Researcher: The target is a phosphatidylethanolamine-binding protein from Pleosporales: MPQDPATVKAALGELEKTGKAGLQIHFPDIVITKPGTQTIKAATQPAPFISISSRIAKSKPTKYFSMCLDLDAPLPSFNFMSPILHEMQANLTGQGEPDAEGWIKLASDDEKPIAHWAPPGPPPFSSPHRYIFMIWEQSEDLASVEIRKRLGFGETVGLRPRPRWDQDACEKKLGLGKSLGSNYFTV

The starting design is a 63-residue helical minibinder: MLTEEEKRELYSLLVEAMAGMGIYDPEIIDDMYNTAVNEISAERTRAFMAILRKYVEEERRKQ

In silico complex, binder last:
Amino acid sequence: MPQDPATVKAALGELEKTGKAGLQIHFPDIVITKPGTQTIKAATQPAPFISISSRIAKSKPTKYFSMCLDLDAPLPSFNFMSPILHEMQANLTGQGEPDAEGWIKLASDDEKPIAHWAPPGPPPFSSPHRYIFMIWEQSEDLASVEIRKRLGFGETVGLRPRPRWDQDACEKKLGLGKSLGSNYFTV
Amino acid sequence: MLTEEEKRELYSLLVEAMAGMGIYDPEIIDDMYNTAVNEISAERTRAFMAILRKYVEEERRKQ
């Protein structure tokens, strides 16, 4: 069985230890706040936006890079196709001031994500899959065209490169440091 | 080790299960097959196959 990427192990460990999310994940019908919240497939079909805790946010101007991975494909007990890349966004920046609970909405100036939101589609015979969002500080010098080049991506990313995603290689190629925060939900 | 008959059954189960989910791309199905055969033990693969058999049988009853 494939092992979780080092960054994923660290993120899950931190969430378990502290119980504190670094991100909220916003779908039209639900906001994922508590790590591990279970929701339904229909709620996760639209592309979400994320907000970052002011606890971990960097001073402006800062760009962020985010990814979403399915850790449990095809089944949690048999996750040999994991991780699956569900989204990759670059050039995210904080939008305005923290809300009353200390959250800052992130948005990108890019016309589109590096890899668009592939909605969760766990098999109907599977128990819920874990979908983890992780965020990094993005170097100011790292443009989206350079990200695509380093990863071998074109203008869009289809389904074929997403299973058995090599997260460690991705982080190395992009020069990503330690992840700033995470959250996850199950479907 | 999986027998040749078991390998043929696994592939057939994957094709049918994935089709039930609207997935027909042979490159994706082949990747799942090869990963299962090469990356997990025969005993675990048989357990996975049992889950697939149950699902495929349920889907056949709906047809």
């Amino acid at each position: 069985m494939p092992q979780d990427p080092a960054t994923v192990k660290a993120a899950l460990g931190e969430l378990e230890k502290t119980g504190k999310a670094g991100l909220q994940i916003h779908f039209p019908d639900i906001v994922i706040t508590k790590p591990g919240t279970q929701t339904i497939k229909a709620a996760t079909q639209p592309a979400p936006f994320i907000s970052i805790s002011s606890r971990i946010a960097k001073s402006k101007p800062t760009k962020y890079f985010s990814m979403c991975l399915d850790l449990d494909a095809p089944l949690p007990s048999f996750n040999f196709m994991s991780p699956i890349l569900h989204e990759m966004q670059a050039n995210l920046t904080g939008q305005g001031e923290p809300d009353a609970e200390g959250w800052i909405k992130l948005a990108s100036d890019d016309e589109k994500p590096i890899a668009h939101w592939a909605p969760p589609g766990p098999p109907p015979f599977s128990s819920p899959h874990r979908y983890i969002f992780m965020i990094w500080e993005q170097s100011e010098d790292l443009a989206s065209v350079e990200i695509r080049k380093r990863l071998g991506f074109g203008e869009t990313v289809g389904l074929r490169p997403r299973p058995r995603w090599d997260q460690d290689a991705c982080e190395k190629k992009l020069g990503l440091g330690k992840s700033l925060g995470s959250n996850y939900f199950t479907v | 080790m999986l027998t040749e008959e078991e390998k043929r059954e696994l592939y057939s189960l994957l094709v049918e299960a994935m089709a039930g989910m609207g997935i027909y791309d042979p490159e994706i199905i082949d990747d799942m097959y090869n990963t299962a055969v090469n990356e997990i033990s025969a005993e675990r693969t048989r357990a996975f196959m049992a889950i697939l058999r149950k699902y495929v049988e349920e889907e056949r009853r709906k047809q």

Where do they meet?

Modeller: Mostly on the target's loops. Binder helices 2 and 3 cover a hydrophobic patch made of P74, L75, F78, F80 and M81. Helix 3 and a binder loop reach the target's P123, P124 and F125, while acidic binder residues pair with its R160 and R164. All structures and outcomes here are computed predictions, not measurements.

Researcher: In the first trial, does I51V tighten or loosen the modelled complex?

Modeller: It loosens it. I51, in binder helix 3, touches the target's L75, F78 and F125, but valine reaches only F125. The shorter side chain probably cannot span these loops. The starting sequence remains the working design.

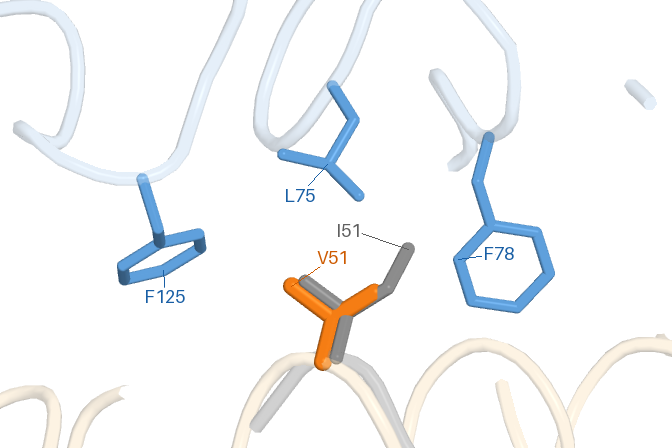
I51V with target L75, F78 and F125, showing the old side chain in gray, the new one in orange and target residues in blue. In every panel, a dashed line is a polar contact in that particular model; the discussion ignores those that don't recur across predictions.

Researcher: Is E39K likely to harm binding?

Modeller: Yes, it is predicted to be very harmful. E39, in helix 2, only grazes the target's M1, and lysine finds no lasting partner. That small change hardly explains the result, though a positive charge may be unwelcome near the target's R164.

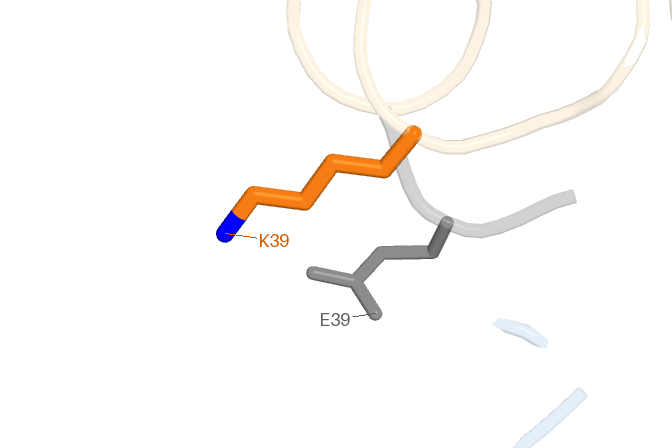
E39K, with no target residue close enough to be drawn.

Researcher: Does the A36L variant bind more tightly than the working design?

Modeller: Yes, in the prediction. Alanine in helix 2 meets only the target's F80, whereas leucine lies against F78 too, plausibly filling space beside the two rings. Binder E39 also gains a salt bridge to R164, although some contacts with target P74 and M81 go. A36L joins the working design.

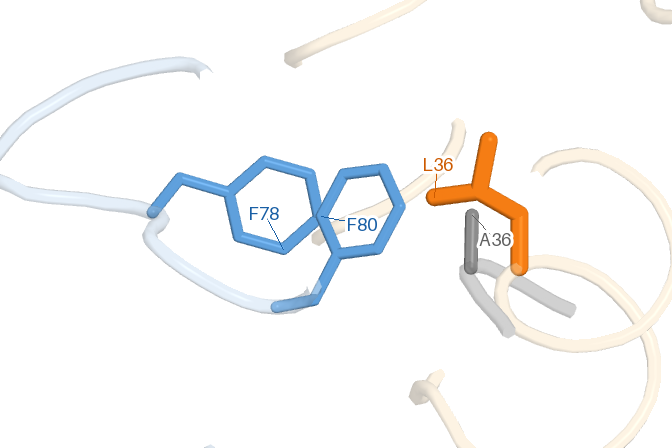
A36L with target F78 and F80.

Researcher: Does M21Y give better affinity?

Modeller: No, predicted affinity is far poorer. M21, in a binder loop, rests on the target's P123 and P124. Tyrosine keeps both, adds G121 and P122, and hydrogen-bonds to the G121 backbone. These extra contacts leave the drop unexplained.

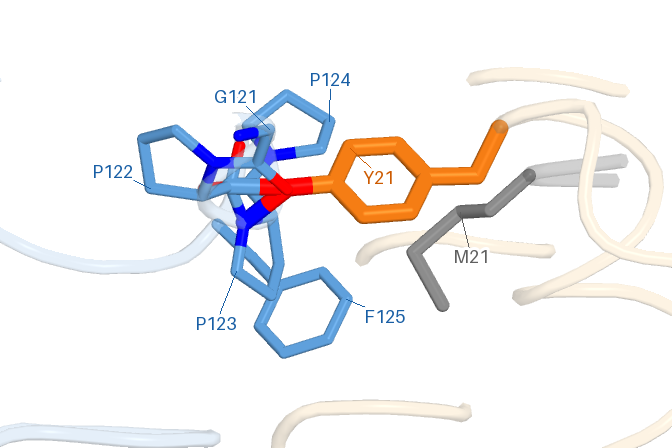
M21Y with target G121, P122, P123, P124 and F125.

Researcher: Is R44D expected to increase affinity?

Modeller: No, little change is expected. R44, in helix 3, touches the target's M1 and F78 and hydrogen-bonds to the S77 backbone. Aspartate retains only M1, while other binder residues gain and lose contacts. The hydrogen bond seems dispensable, but the working design keeps arginine.

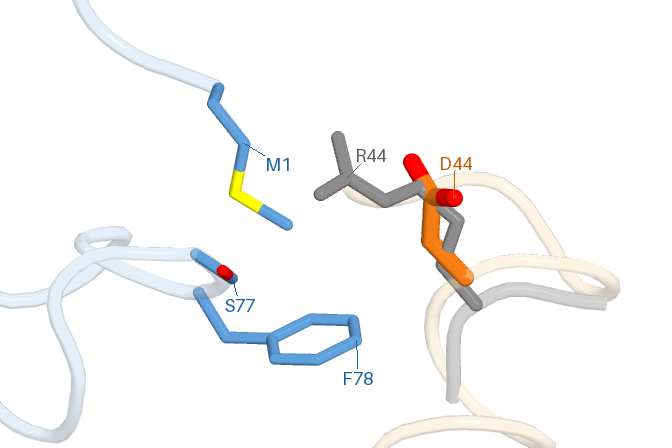
R44D with target M1, S77 and F78.

Researcher: Is complex formation favoured or disfavoured by I51S?

Modeller: Disfavoured, in the model. Isoleucine now touches just the target's F125, as does serine, but binder F48 loses its contact with target F80. A small polar group probably covers this greasy surface poorly, so I51 stays.

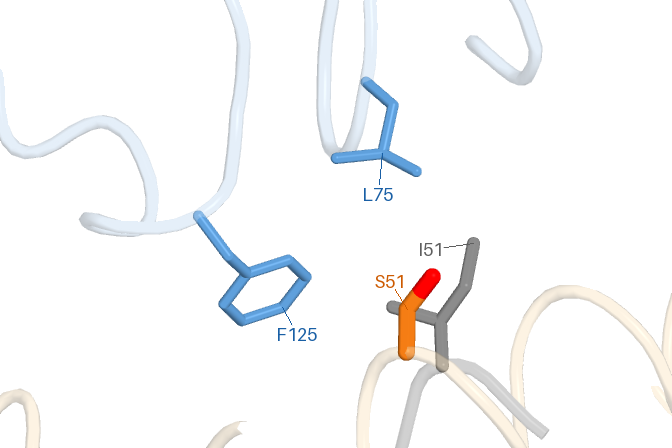
I51S with target L75 and F125.

Researcher: Does T35I tighten or loosen the modelled complex?

Modeller: It tightens it. T35, in helix 2, sits against the target's F80 and hydrogen-bonds to R164. Isoleucine gives up that bond but contacts both residues. Nonpolar bulk against the ring and the arginine's long side chain appears to be worth more. T35I is carried forward alongside A36L.

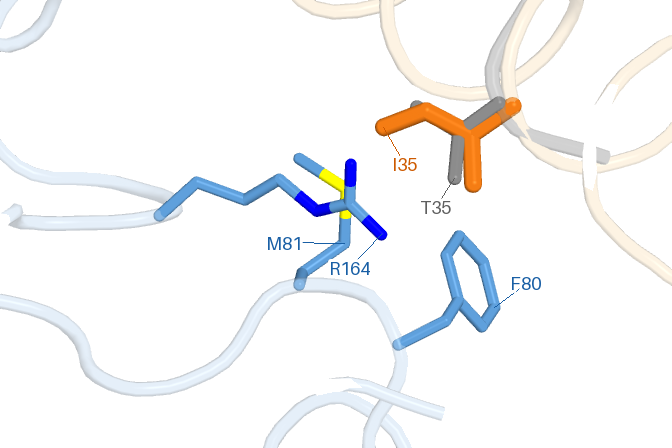
T35I with target F80, M81 and R164.

Researcher: Is N34D likely to be harmful?

Modeller: No, it is likely neutral. Neither side chain at this helix 2 position makes lasting contact with the target, which may be why the added charge matters so little. The mutation is not kept.

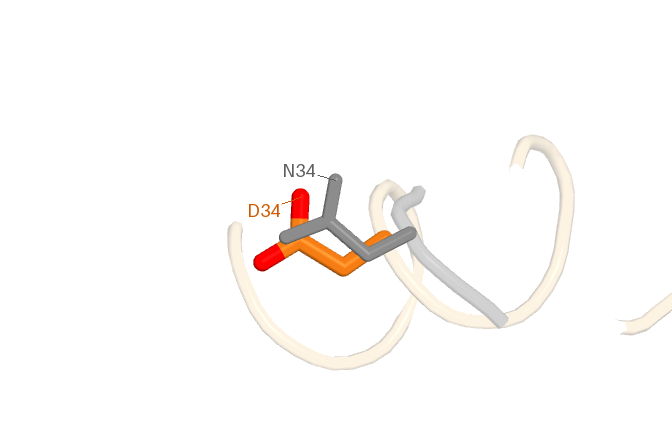
N34D, with no target residue near enough to show.

Researcher: Does the F48V variant bind more tightly?

Modeller: No, predicted binding is much weaker. F48 projects from helix 3 among the target's P74, L75, F78 and F80. Valine reaches only F78, and binder L36 loses its own contact with that residue. Removing the ring probably hollows out the hydrophobic centre of the interface.

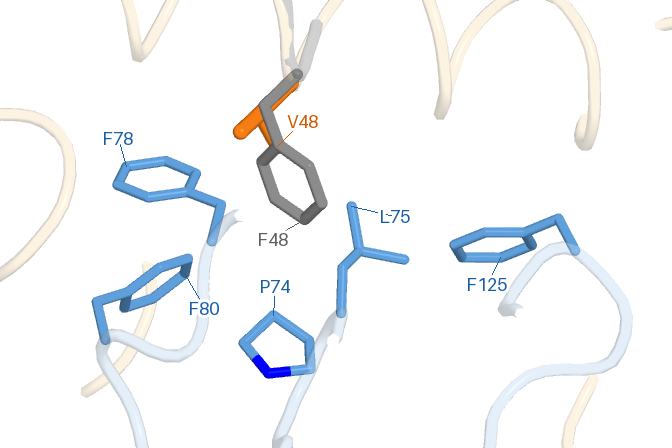
F48V with target P74, L75, F78, F80 and F125.

Researcher: Does M21H improve on the working design's affinity?

Modeller: Yes, computed affinity is better. Methionine at this stage touches the target's P123, P124 and F125, and histidine only P124. However, binder M18 takes over P123 and F125, and binder I23 reaches target I84. The compact ring may let its neighbours settle more closely. M21H enters the working design.

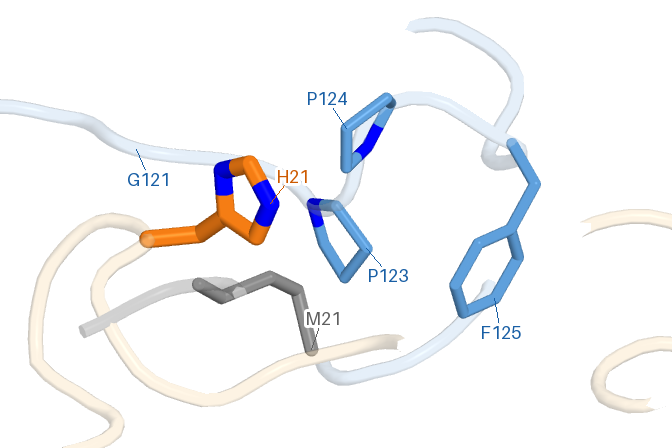
M21H with target G121, P123, P124 and F125.

Researcher: Is H21Y expected to increase affinity?

Modeller: No, a large decrease is expected. Tyrosine keeps the target's P124 and adds a hydrogen bond to its K41, but binder M18 loses P123, and binder I23 loses I84 and L159. Tyrosine has now fared badly against both methionine and histidine, suggesting that its larger ring fits poorly here. H21 stays.

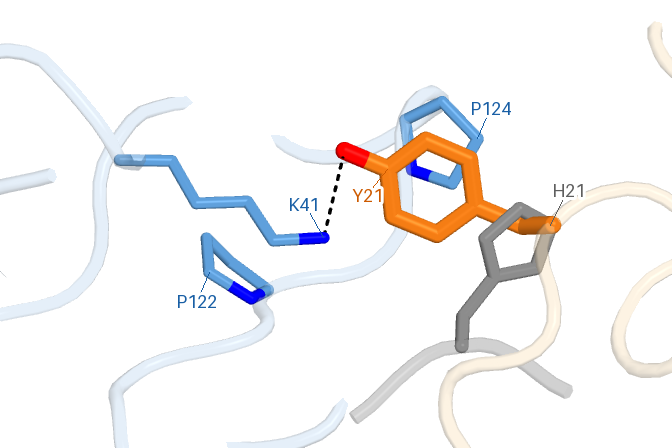
H21Y with target K41, P122 and P124, the old binder laid onto the new pose.

Researcher: Is complex formation favoured or disfavoured by I51M?

Modeller: Neither, according to the prediction. Methionine keeps the target's F125 and adds L75, while binder M32 and F48 lose target P74. Taken with valine and serine, this suggests that the position needs a hydrophobic side chain of about isoleucine's size. The working design retains I51.

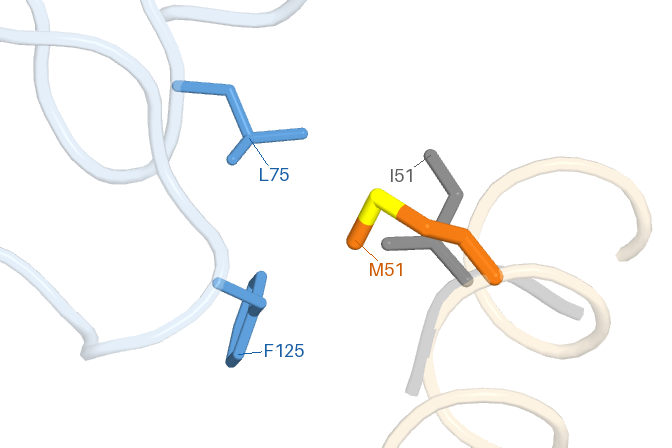
I51M with target L75 and F125.

Researcher: Does Y55W tighten or loosen the complex?

Modeller: Neither; the modelled complex is about as tight as before. Both rings lie against the target's P124 and F125 from helix 3. Tyrosine apparently covers that surface well enough already, and it stays.

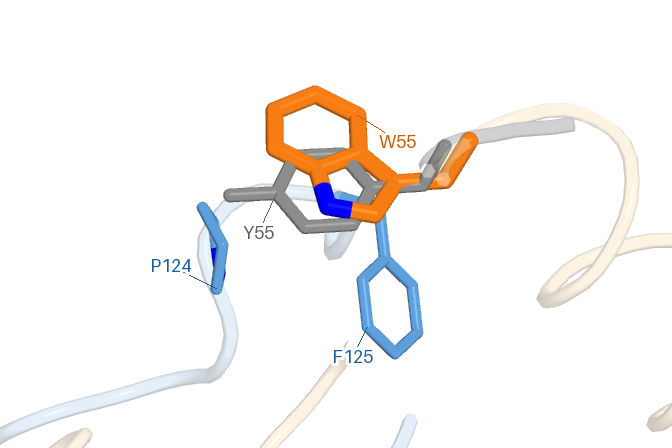
Y55W with target P124 and F125.

Researcher: Is I35V likely to harm binding?

Modeller: Yes, it is predicted to be harmful. I35 now touches the target's F80, M81 and R164, and valine misses M81. Binder I23 also loses target I84 and L159. Valine is about as big as threonine, so isoleucine's advantage over both may lie in its extra reach. I35 remains.

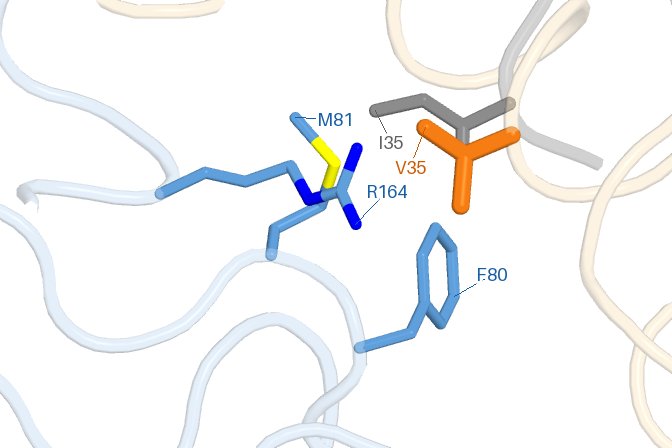
I35V with target F80, M81 and R164.

Researcher: Does the A17L variant bind more tightly?

Modeller: No, modelled binding is weaker. A17, in helix 1, just brushes the target's F125. Leucine makes fuller contact, but binder M18 loses P123 and F125, and H21 loses P124. New binder contacts with target R160, including a salt bridge from D25, do not compensate. The added bulk probably displaces its neighbours, so alanine stays.

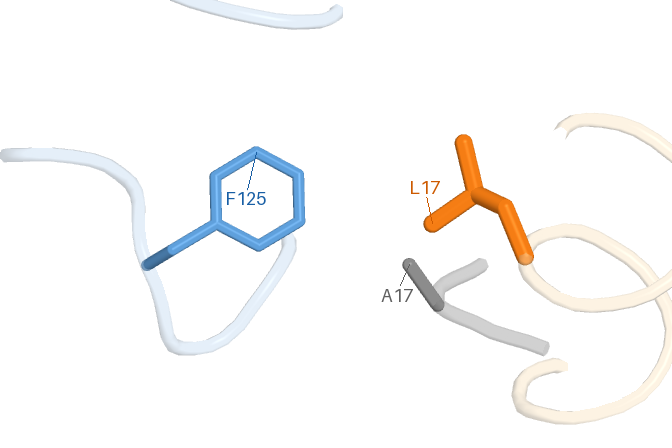
A17L with target F125.

Researcher: Which design is best overall?

Modeller: The one carrying A36L, T35I and M21H. It is predicted to bind far better than the start, and its interface is modelled with confidence: MLTEEEKRELYSLLVEAMAGHGIYDPEIIDDMYNILVNEISAERTRAFMAILRKYVEEERRKQ

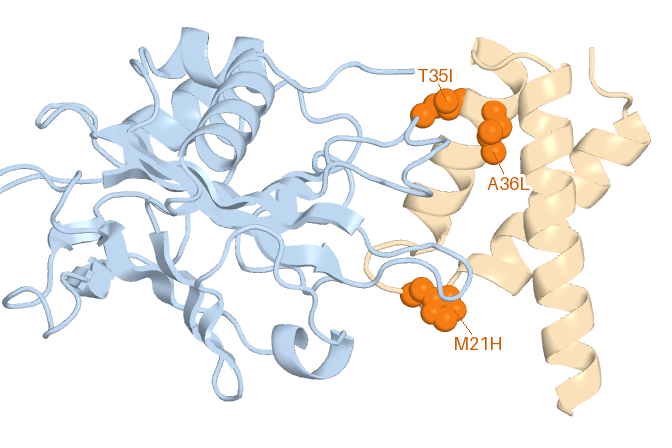
The whole final complex, with the target in pale blue, the binder in pale orange and side chains that differ from the start as orange spheres.

Researcher: What does this target want from a binder?

Modeller: The predictions favour well-fitted hydrophobic cover of its loops. On the patch around target F78 and F80, that means an aromatic ring at binder position 48, leucine at 36 and isoleucine at 35. Beside target P123, P124 and F125, they favour isoleucine or methionine at 51, tyrosine or tryptophan at 55, and histidine at 21, with a small residue at 17 that seems to leave room for M18. Glutamate at 39 pairs with target R164, while positions 34 and 44 tolerate aspartate.

They disfavour smaller side chains at 35, 48 and 51, lysine at 39, leucine at 17 and tyrosine at 21. An added contact or hydrogen bond is no guarantee of better predicted binding, especially when neighbouring residues lose their hold on the target.